The target is a TnsA endonuclease N-terminal domain-containing protein from Arenimonas.

Target sequence: MPVESDLEAHAIAFFSRHAGLVAIHAQPFTLRYADDQGVHRYTPDFLVVYDRVTRAIVRLGFRRWTVVEIKSKSMLDRDPDAVSRRLAAVRRLLGFATVVLTECQLRTGRARP

Starting nanobody, numbered sequentially rather than by an antibody scheme: AVQLQASGGGFVQPGGSLRLSCAASGFTISSYDMGWFRQAPGKEREFVSAISGAIGFTYYADSVKGRFTISRDNSKNTVYLQMNSLRAEDTATYYCAAEDNLRSDSGNLEDADYWGQGTQVTVSS

Backbone model:
Amino acid sequence: MPVESDLEAHAIAFFSRHAGLVAIHAQPFTLRYADDQGVHRYTPDFLVVYDRVTRAIVRLGFRRWTVVEIKSKSMLDRDPDAVSRRLAAVRRLLGFATVVLTECQLRTGRARP
Amino acid sequence: AVQLQASGGGFVQPGGSLRLSCAASGFTISSYDMGWFRQAPGKEREFVSAISGAIGFTYYADSVKGRFTISRDNSKNTVYLQMNSLRAEDTATYYCAAEDNLRSDSGNLEDADYWGQGTQVTVSS
């Protein structure tokens, strides 16, 4: 059972440890975007909202509105360009910040931007 | 030049309603996250409500949830705050603000890119 559900529980705890947390939205929307390979769909794991964002979590990549992708390191390494492209689409089309959390960040209780 | 003009405040009895407006010029509100804040005399400014730019996600402070509704009309480039079931503790100057969520220095709502002048809301019997 040490899969995405475990990582998601650790992520929720991580979000809650930082001051200013006001909402966590699981699977908040599905973004459609297009590139030269066609039309794609992306449903983020979380949208996290802070009403006050400290310098510490800004350095981790968080802003007031942040899409968070939870992904194991091995899955992230399998196709990092695909992850990068969809997160860039989130930033460009929606104006949300984007953060990827893996077991590396979540096991230590720290996120890497 | 960018301007935000908040209006619609006034005097109202407890349980009453008011609708605040925030008209923007010099930028398109759908490109920014828009928010409402308030400040009572002798207190720090506090967050009330926000609406995200592109897809209109809304968020409320616990103290106003269920009573206040933020909305926008892109054709009028205006954000609204419908305030129902008003209480004495809602008495404050209300401000609107615009924030570009992605700026690297921008992490606190108090550091929003643009602020409007306030409009006074007074709730008293």

All structures and binding effects here are computed rather than measured, so they may be mistaken.

## Mutant 1

With Asn101Leu, Asn108Leu and Glu110Trp in CDR3, predicted affinity is compromised. In the starting design, Asn101 hydrogen-bonds to the backbone of target Arg64, Trp65 and Gly95, and binder Asn108 to that of target Val53. Leucine side chains cannot make these bonds, which may contribute, but the mutant has no reliable pose to inspect. The starting design remains the parent sequence.

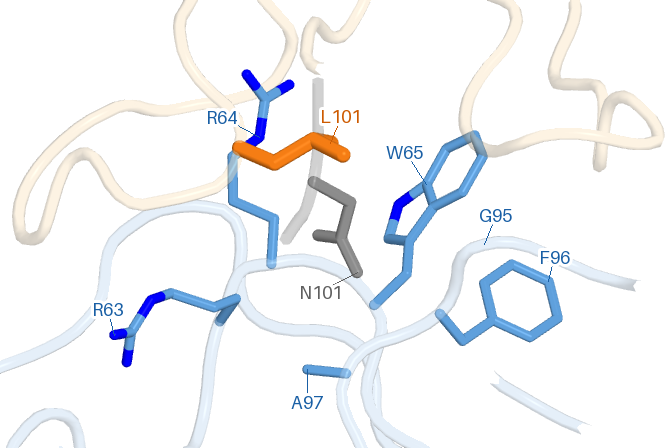
Asn101Leu near target Arg64, Trp65 and Gly95, with the old side chain gray, the new one orange and target residues blue. Only one of the repeated predictions is pictured each time, with dashes for its possible hydrogen bonds; the discussion ignores those that don't recur across predictions.

## Mutant 2

For binding to the target, Ala54Asp in CDR2 with Ser106Asn and Leu109Ile in CDR3 is predicted to be harmful. Ala54 rests against target Leu94, and binder Leu109 against target Arg64. No dependable complex emerges, though putting a carboxylate beside a leucine plausibly carries a desolvation cost.

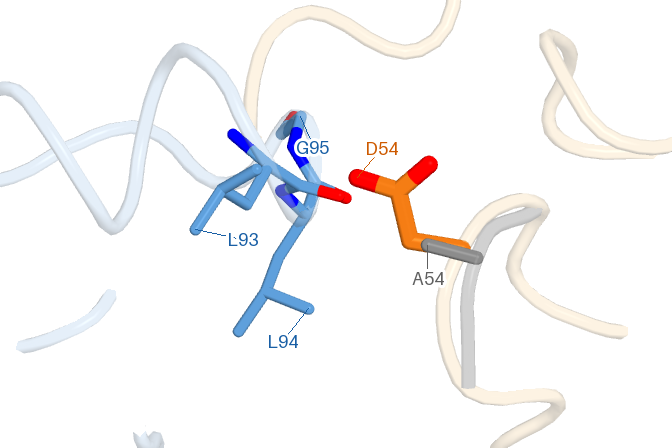
Ala54Asp laid onto the parent pose, beside target Leu93, Leu94 and Gly95.

## Mutant 3

The mutant carrying Gly53Arg, Ala54Ser, Asn101Asp and Leu102Ala has higher predicted affinity than the parent sequence, and takes its place. Arg53 reaches target Gly95, whereas glycine had no lasting contact, and Ser54 stays against target Leu94. Asp101 keeps the backbone bonds to target Arg64 and Trp65 and also meets target Arg63; an acid should suit this basic loop. The smaller Ala102 retains only target Ala97.

Binder Asp33 loses its hydrogen bond to target Trp65, and binder Leu109 leaves target Arg64. The trade appears worthwhile, but no single replacement can take the credit.

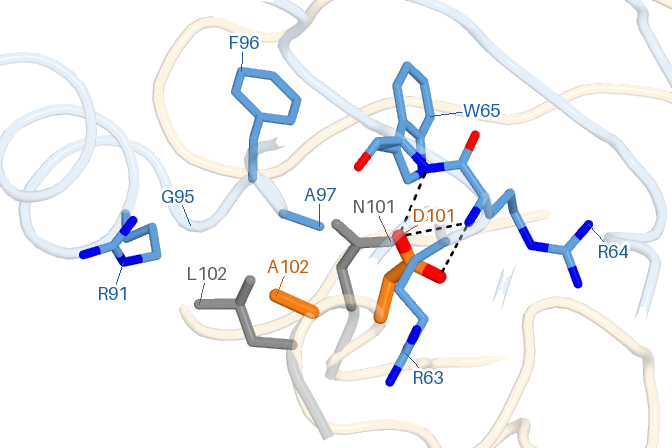
Asn101Asp and Leu102Ala with target Arg63, Arg64, Trp65, Arg91 and Ala97.

## Mutant 4

The modelled outcome of Ser52Pro, Ile55Tyr and Asp101Pro for target engagement is an improvement, so this becomes the parent sequence. Pro52 keeps serine's contacts with target Trp65 and Phe96. Tyr55 spans target Phe29, Leu94 and Phe96, adding the leucine to what isoleucine touched, and a broad ring seems well suited to this hydrophobic patch. Binder Arg53 gains a hydrogen bond to the backbone of target Arg92, and the backbone of binder Phe57 gains one to target Trp65.

CDR3 gives up contacts. Pro101 touches only target Gly95, the salt bridge from binder Glu99 to target Arg64 disappears, and binder Ala102 leaves target Ala97. The CDR2 gains may outweigh these losses.

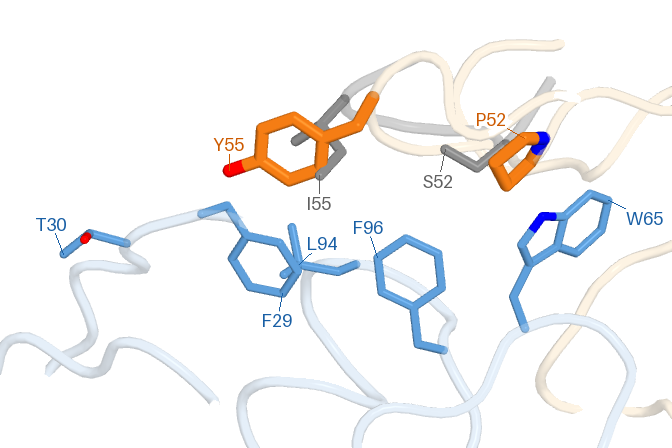
Ile55Tyr and Ser52Pro with target Phe29, Trp65, Leu94 and Phe96.

## Mutant 5

There is reason to expect that Arg53Leu, Pro101Gln and Gly107Trp together make binding much weaker. The mutant cannot be placed with confidence. Leucine cannot reproduce the hydrogen bonds from Arg53 to the backbone of target Arg92 and Leu93, and tryptophan may crowd a spot where glycine only grazed target Arg63 and nearby residues.

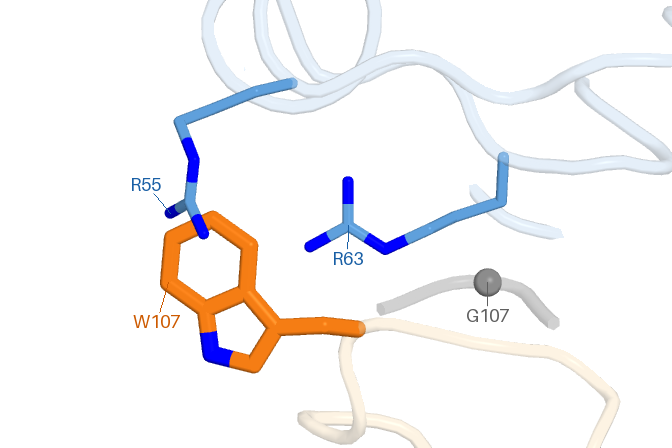
Gly107Trp laid onto the parent pose, near target Arg55 and Arg63.

## Mutant 6

Predicted affinity with Ser54Asp, Pro101Gln and Asn108Asp is severely compromised, and no trustworthy pose results. Ser54 hydrogen-bonds to the backbone of target Leu94 and sits against target Phe96. Aspartate swaps its hydroxyl donor for a charge in nonpolar surroundings, a possible liability shared with mutant 2.

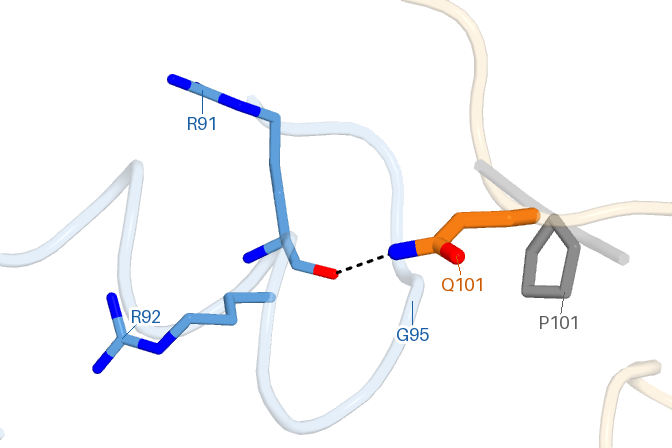
Pro101Gln near target Arg91, Arg92 and Gly95.

## Mutant 7

For binding, the CDR2 combination Tyr55Glu, Phe57Leu and Tyr59Arg is predicted to be very harmful. Phe57 normally nestles among target His25, Pro28, Phe29, Leu47 and Phe96, while binder Tyr59 contacts target Val22 and hydrogen-bonds to target Asp51. The new arrangement is uncertain, but removing three rings and adding two charges probably mismatches this largely hydrophobic surface.

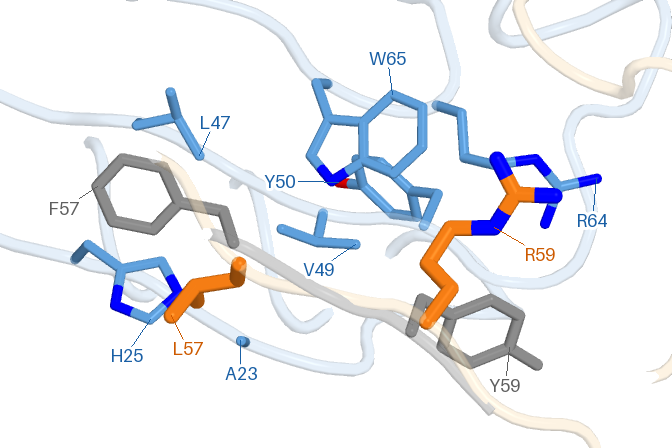
Phe57Leu and Tyr59Arg laid onto the parent pose, with target His25, Leu47, Val49 and Trp65.

## Mutant 8

Against the parent sequence, the mutant with Arg53Tyr, Phe57Ile, Tyr59Phe and Ser104Val has far lower computed affinity. It finds no convincing pose. Even conservative-looking swaps change useful chemistry: branched isoleucine may not fill the space of the flat Phe57 ring, and Phe59 lacks the hydroxyl that presumably bonds to target Asp51.

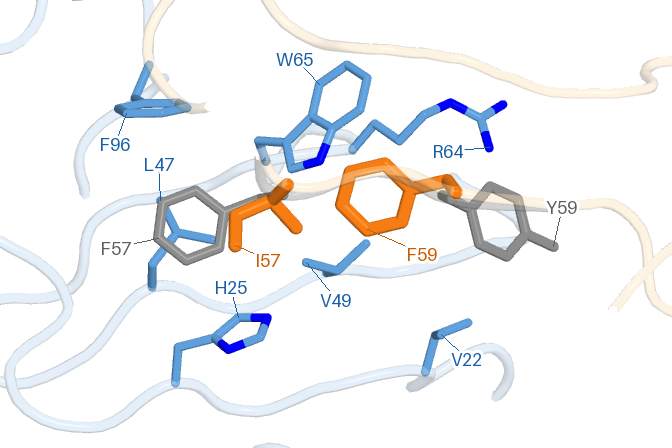
Phe57Ile and Tyr59Phe laid onto the parent pose, with target Val22, His25, Leu47 and Phe96.

## Mutant 9

The predicted outcome of Arg53Met, Ser54Gly and Ser106Ala is a large loss of engagement. Binder Arg53 and Ser54 together hydrogen-bond along the target backbone from Arg92 to Leu94, at the end of a helix. Exposed carbonyls at helix ends welcome donors, and neither methionine nor glycine has one in a side chain. That may be why no clear binding mode appears.

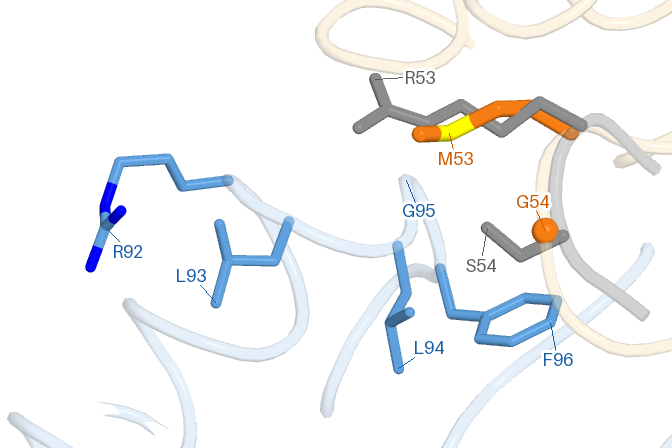
Arg53Met and Ser54Gly laid onto the parent pose, along target Arg92 to Phe96.

## Mutant 10

Expect Arg53Met, Ser54Gln and Asp105Glu to make modelled binding much weaker. The arginine's donors are again missing, and glutamine, although a donor, may be too long to replace serine beside target Leu94. Binder Asp105 bonds to target Arg63 through a backbone interaction, and without a reliable pose the effect of glutamate is unclear.

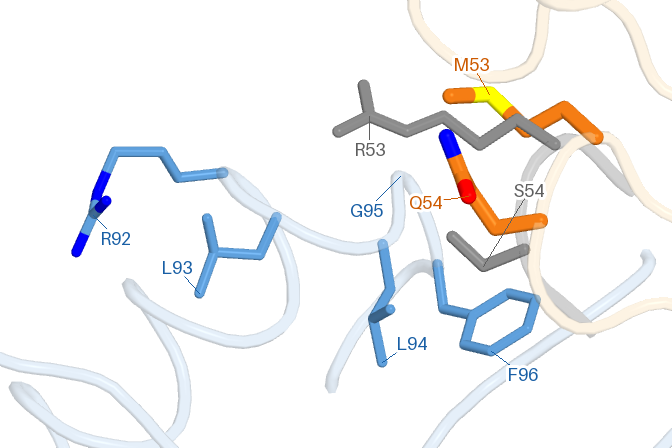
Arg53Met and Ser54Gln beside target Arg92, Leu93 and Leu94.

## Mutant 11

With Ile51Leu, Tyr59Arg and Glu110Ile, predicted affinity is heavily compromised. The nanobody docks differently. Arg59 leaves target Val22 and Asp51 for target Trp65, Phe96 and the Leu94 backbone. Ile110, replacing a glutamate that only brushed target Arg64, lies on target Phe29, Leu31 and Leu94, while binder Leu51 has no stable partner. These new contacts come with a changed pose, so they cannot simply be added to the old ones.

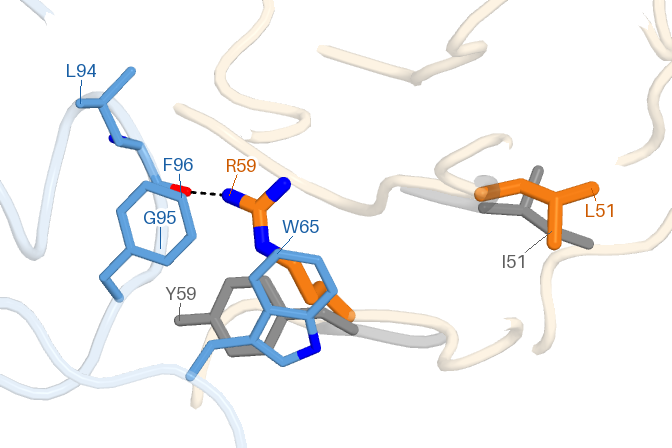
Tyr59Arg and Ile51Leu near target Trp65, Leu94 and Phe96, with the old binder laid onto the new pose.

## Mutant 12

For target binding, combining Ala50Gly, Arg53Leu, Tyr59Phe and Gly107Ser is computed to be very harmful. Glycine removes the methyl group with which Ala50 meets target Trp65, and binder positions 53 and 59 lose their hydrogen-bonding groups. These losses may add up, although the complex is too uncertain to tell.

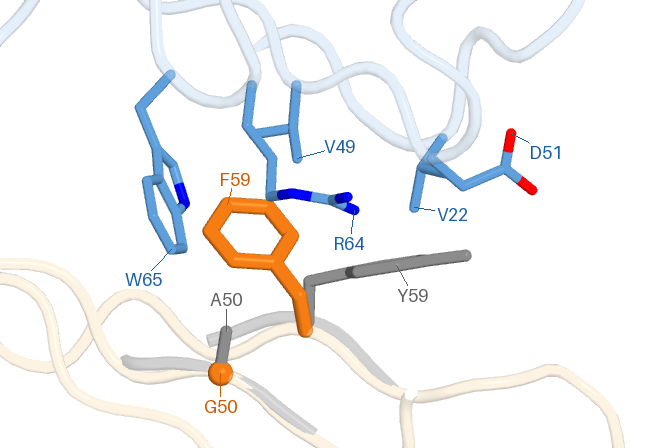
Tyr59Phe and Ala50Gly laid onto the parent pose, with target Val22, Asp51 and Trp65.

## Mutant 13

The mutant with Pro52Tyr, Phe57Leu, Tyr59Arg and Glu110Ser has far lower predicted affinity than the parent sequence. It repeats two replacements from mutant 7 and likewise lacks a credible pose. Tyrosine may also be too bulky where Pro52 tucks against target Trp65 and Phe96.

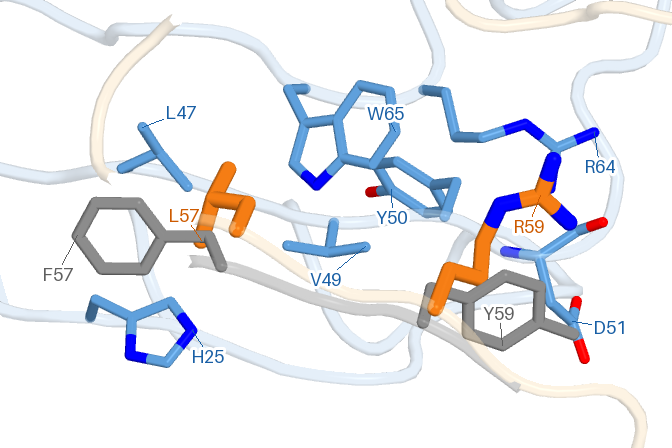
Phe57Leu and Tyr59Arg laid onto the parent pose, with target His25, Leu47, Asp51 and Arg64.

## Mutant 14

For engagement of the target, the modelled outcome of Pro52Ser, Ser54Ala, Tyr55Gly and Pro101Asn is a large loss. Ser52 keeps proline's partners, Asn101 restores backbone bonds to target Arg64 and Trp65, and binder Glu99 regains its salt bridge.

However, Gly55 leaves the hydrophobic patch, and Ala54 touches target Leu94 without bonding to it. The bonds that binder Arg53 and Phe57 gained in mutant 4 also go, as does the packing of binder Tyr59 against target Asp51. Recovering CDR3 contacts apparently cannot make up for this much damage to CDR2.

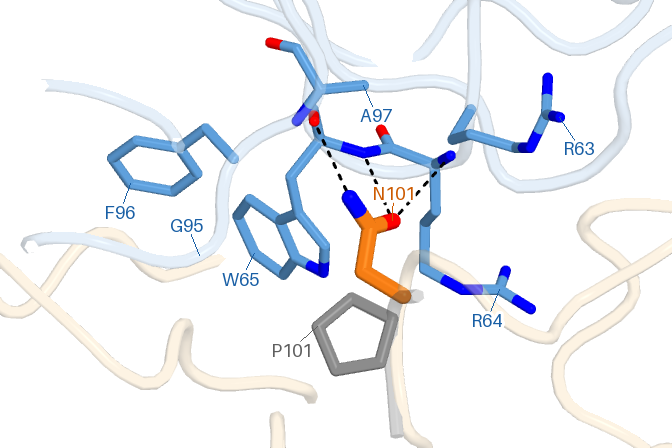
Pro101Asn near target Arg64, Trp65 and Gly95, with the old binder laid onto the new pose.

## Mutant 15

There is reason to expect much weaker binding from Ala50Val, Pro52Val and Tyr55Leu. No pose is well supported. Branched valines may crowd target Trp65, which both original residues touch, and leucine may cover target Phe29 and Leu94 less well than tyrosine. Hydrophobicity alone seems insufficient.

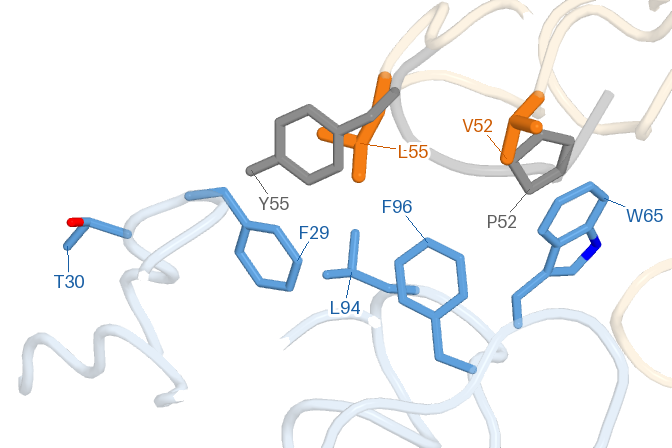
Tyr55Leu and Pro52Val with target Phe29, Trp65, Leu94 and Phe96.

## Mutant 16

Computed affinity with Pro52Trp, Tyr55Ile, Phe57Val and Gly107Gln is badly compromised, and the docking is unresolved. Ile55 was compatible with the early designs, so suspicion falls more on the bulk of Trp52 beside target Trp65, or on Val57 being too short for phenylalanine's broad contact.

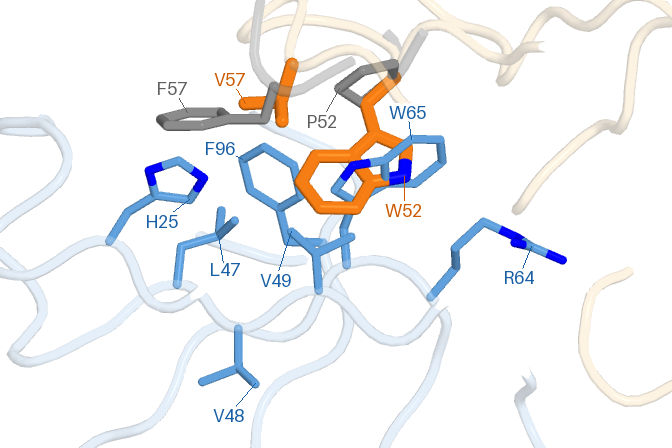
Phe57Val and Pro52Trp laid onto the parent pose, with target His25, Leu47, Trp65 and Phe96.

## Mutant 17

For binding, Tyr55Val, Tyr59His and Ser106Tyr together are predicted to be very harmful. Smaller side chains at 55 and 59 may fall short of target Phe29 and Val22, respectively, while a large ring replaces a serine that only skimmed the target. With no dependable structure, these effects cannot be separated.

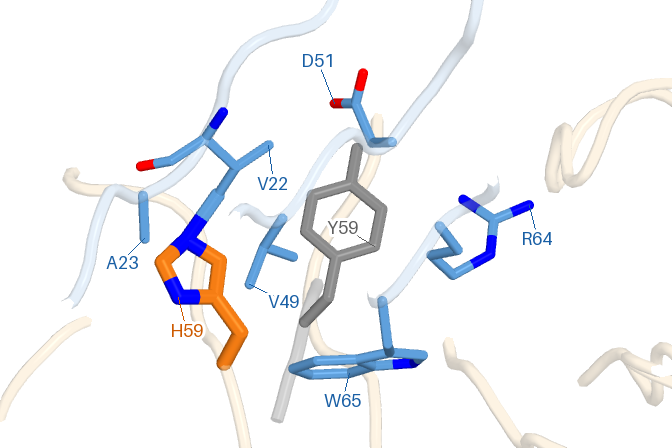
Tyr59His with target Val22, Val49, Asp51 and Trp65.

## Mutant 18

The mutant with Pro52Ser, Pro101Asp and Asp105Thr has far higher predicted affinity and becomes the parent sequence. Ser52 still meets target Trp65 and Phe96. Asp101 trades proline's contact with target Gly95 for packing along target Arg63, Arg64 and Trp65, bonding to the backbone of the last two. Binder Ala102 returns to target Ala97, and binder Phe57 now packs against target Trp65 instead of bonding to it.

Thr105 loses the bond to target Arg63 and only brushes target Val58. Binder Arg53 drops its bond to target Arg92, and binder Tyr55 leaves target Phe96.

This sequence differs from mutant 3 only by Ile55Tyr and Asp105Thr, so surpassing that design did not require the prolines.

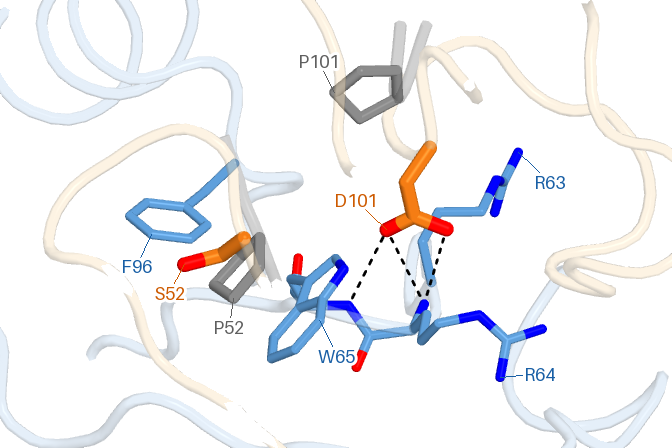
Pro101Asp and Pro52Ser near target Arg63, Arg64, Trp65 and Phe96, with the old binder laid onto the new pose.

## Mutant 19

The predicted outcome of Ser54Asn, Tyr59Phe and Glu99Lys is a large loss of engagement, so the parent sequence stays. In that parent, Tyr59 lies among target Val22, Val49, Asp51, Arg64 and Trp65 and hydrogen-bonds to the arginine. Phenylalanine probably forfeits that bond, Lys99 may repel the same arginine, and Asn54 may fit serine's space poorly. No reliable pose is available to check.

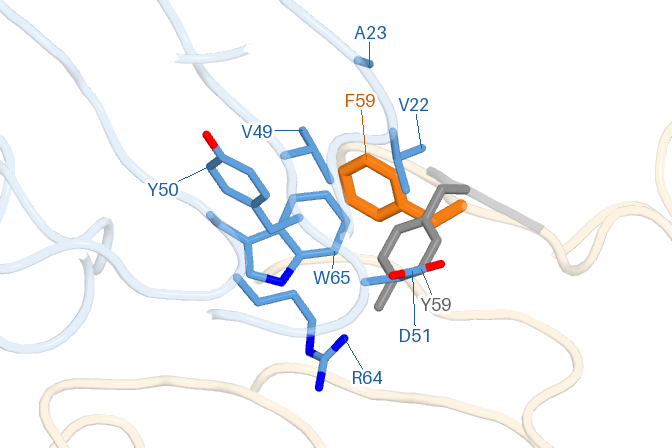
Tyr59Phe laid onto the parent pose, with target Val22, Val49, Asp51, Arg64 and Trp65.

## What the predictions favor

The best design is mutant 18, with a confidently modelled interface and far better predicted binding than the start. It carries Gly53Arg, Ala54Ser, Ile55Tyr, Asn101Asp, Leu102Ala and Asp105Thr.

Final sequence: AVQLQASGGGFVQPGGSLRLSCAASGFTISSYDMGWFRQAPGKEREFVSAISRSYGFTYYADSVKGRFTISRDNSKNTVYLQMNSLRAEDTATYYCAAEDDARSTSGNLEDADYWGQGTQVTVSS

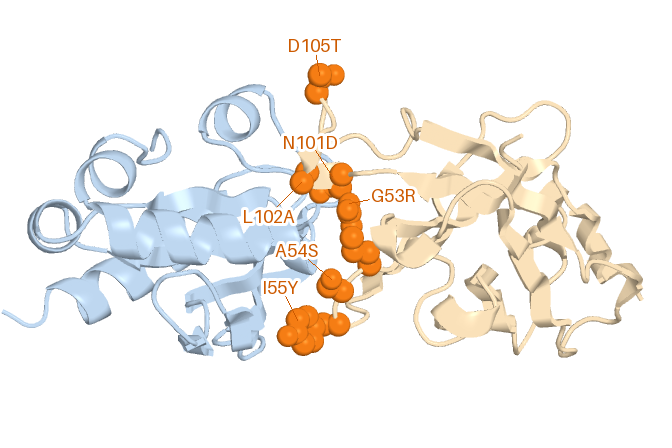
The final complex, with the target pale blue, the binder pale orange and side chains that differ from the start as orange spheres.

Every mutant combines replacements, so preferences at single positions are inferences. The predictions favor an aromatic CDR2: Tyr55 on target Phe29 and Leu94, Phe57 among target His25, Pro28, Phe29, Leu47, Trp65 and Phe96, and Tyr59 by target Val22 and Val49 with its hydroxyl intact. They also favor compact binder residues at 50 and 52 near target Trp65, and Arg53 followed by the small donor Ser54 near target Leu94 and Gly95.

In CDR3, they favor Asp101 against the target's basic Arg63 to Trp65 loop, with Ala102 on target Ala97. Backbone bonds from binder Ser104 and Gly107 support that arrangement.

The changes to avoid, on these predictions, are stripping the CDR2 rings or replacing them with charges, adding bulk at 52 or 54, putting a hydrophobic residue at 53, and possibly bringing positive charge near target Arg64.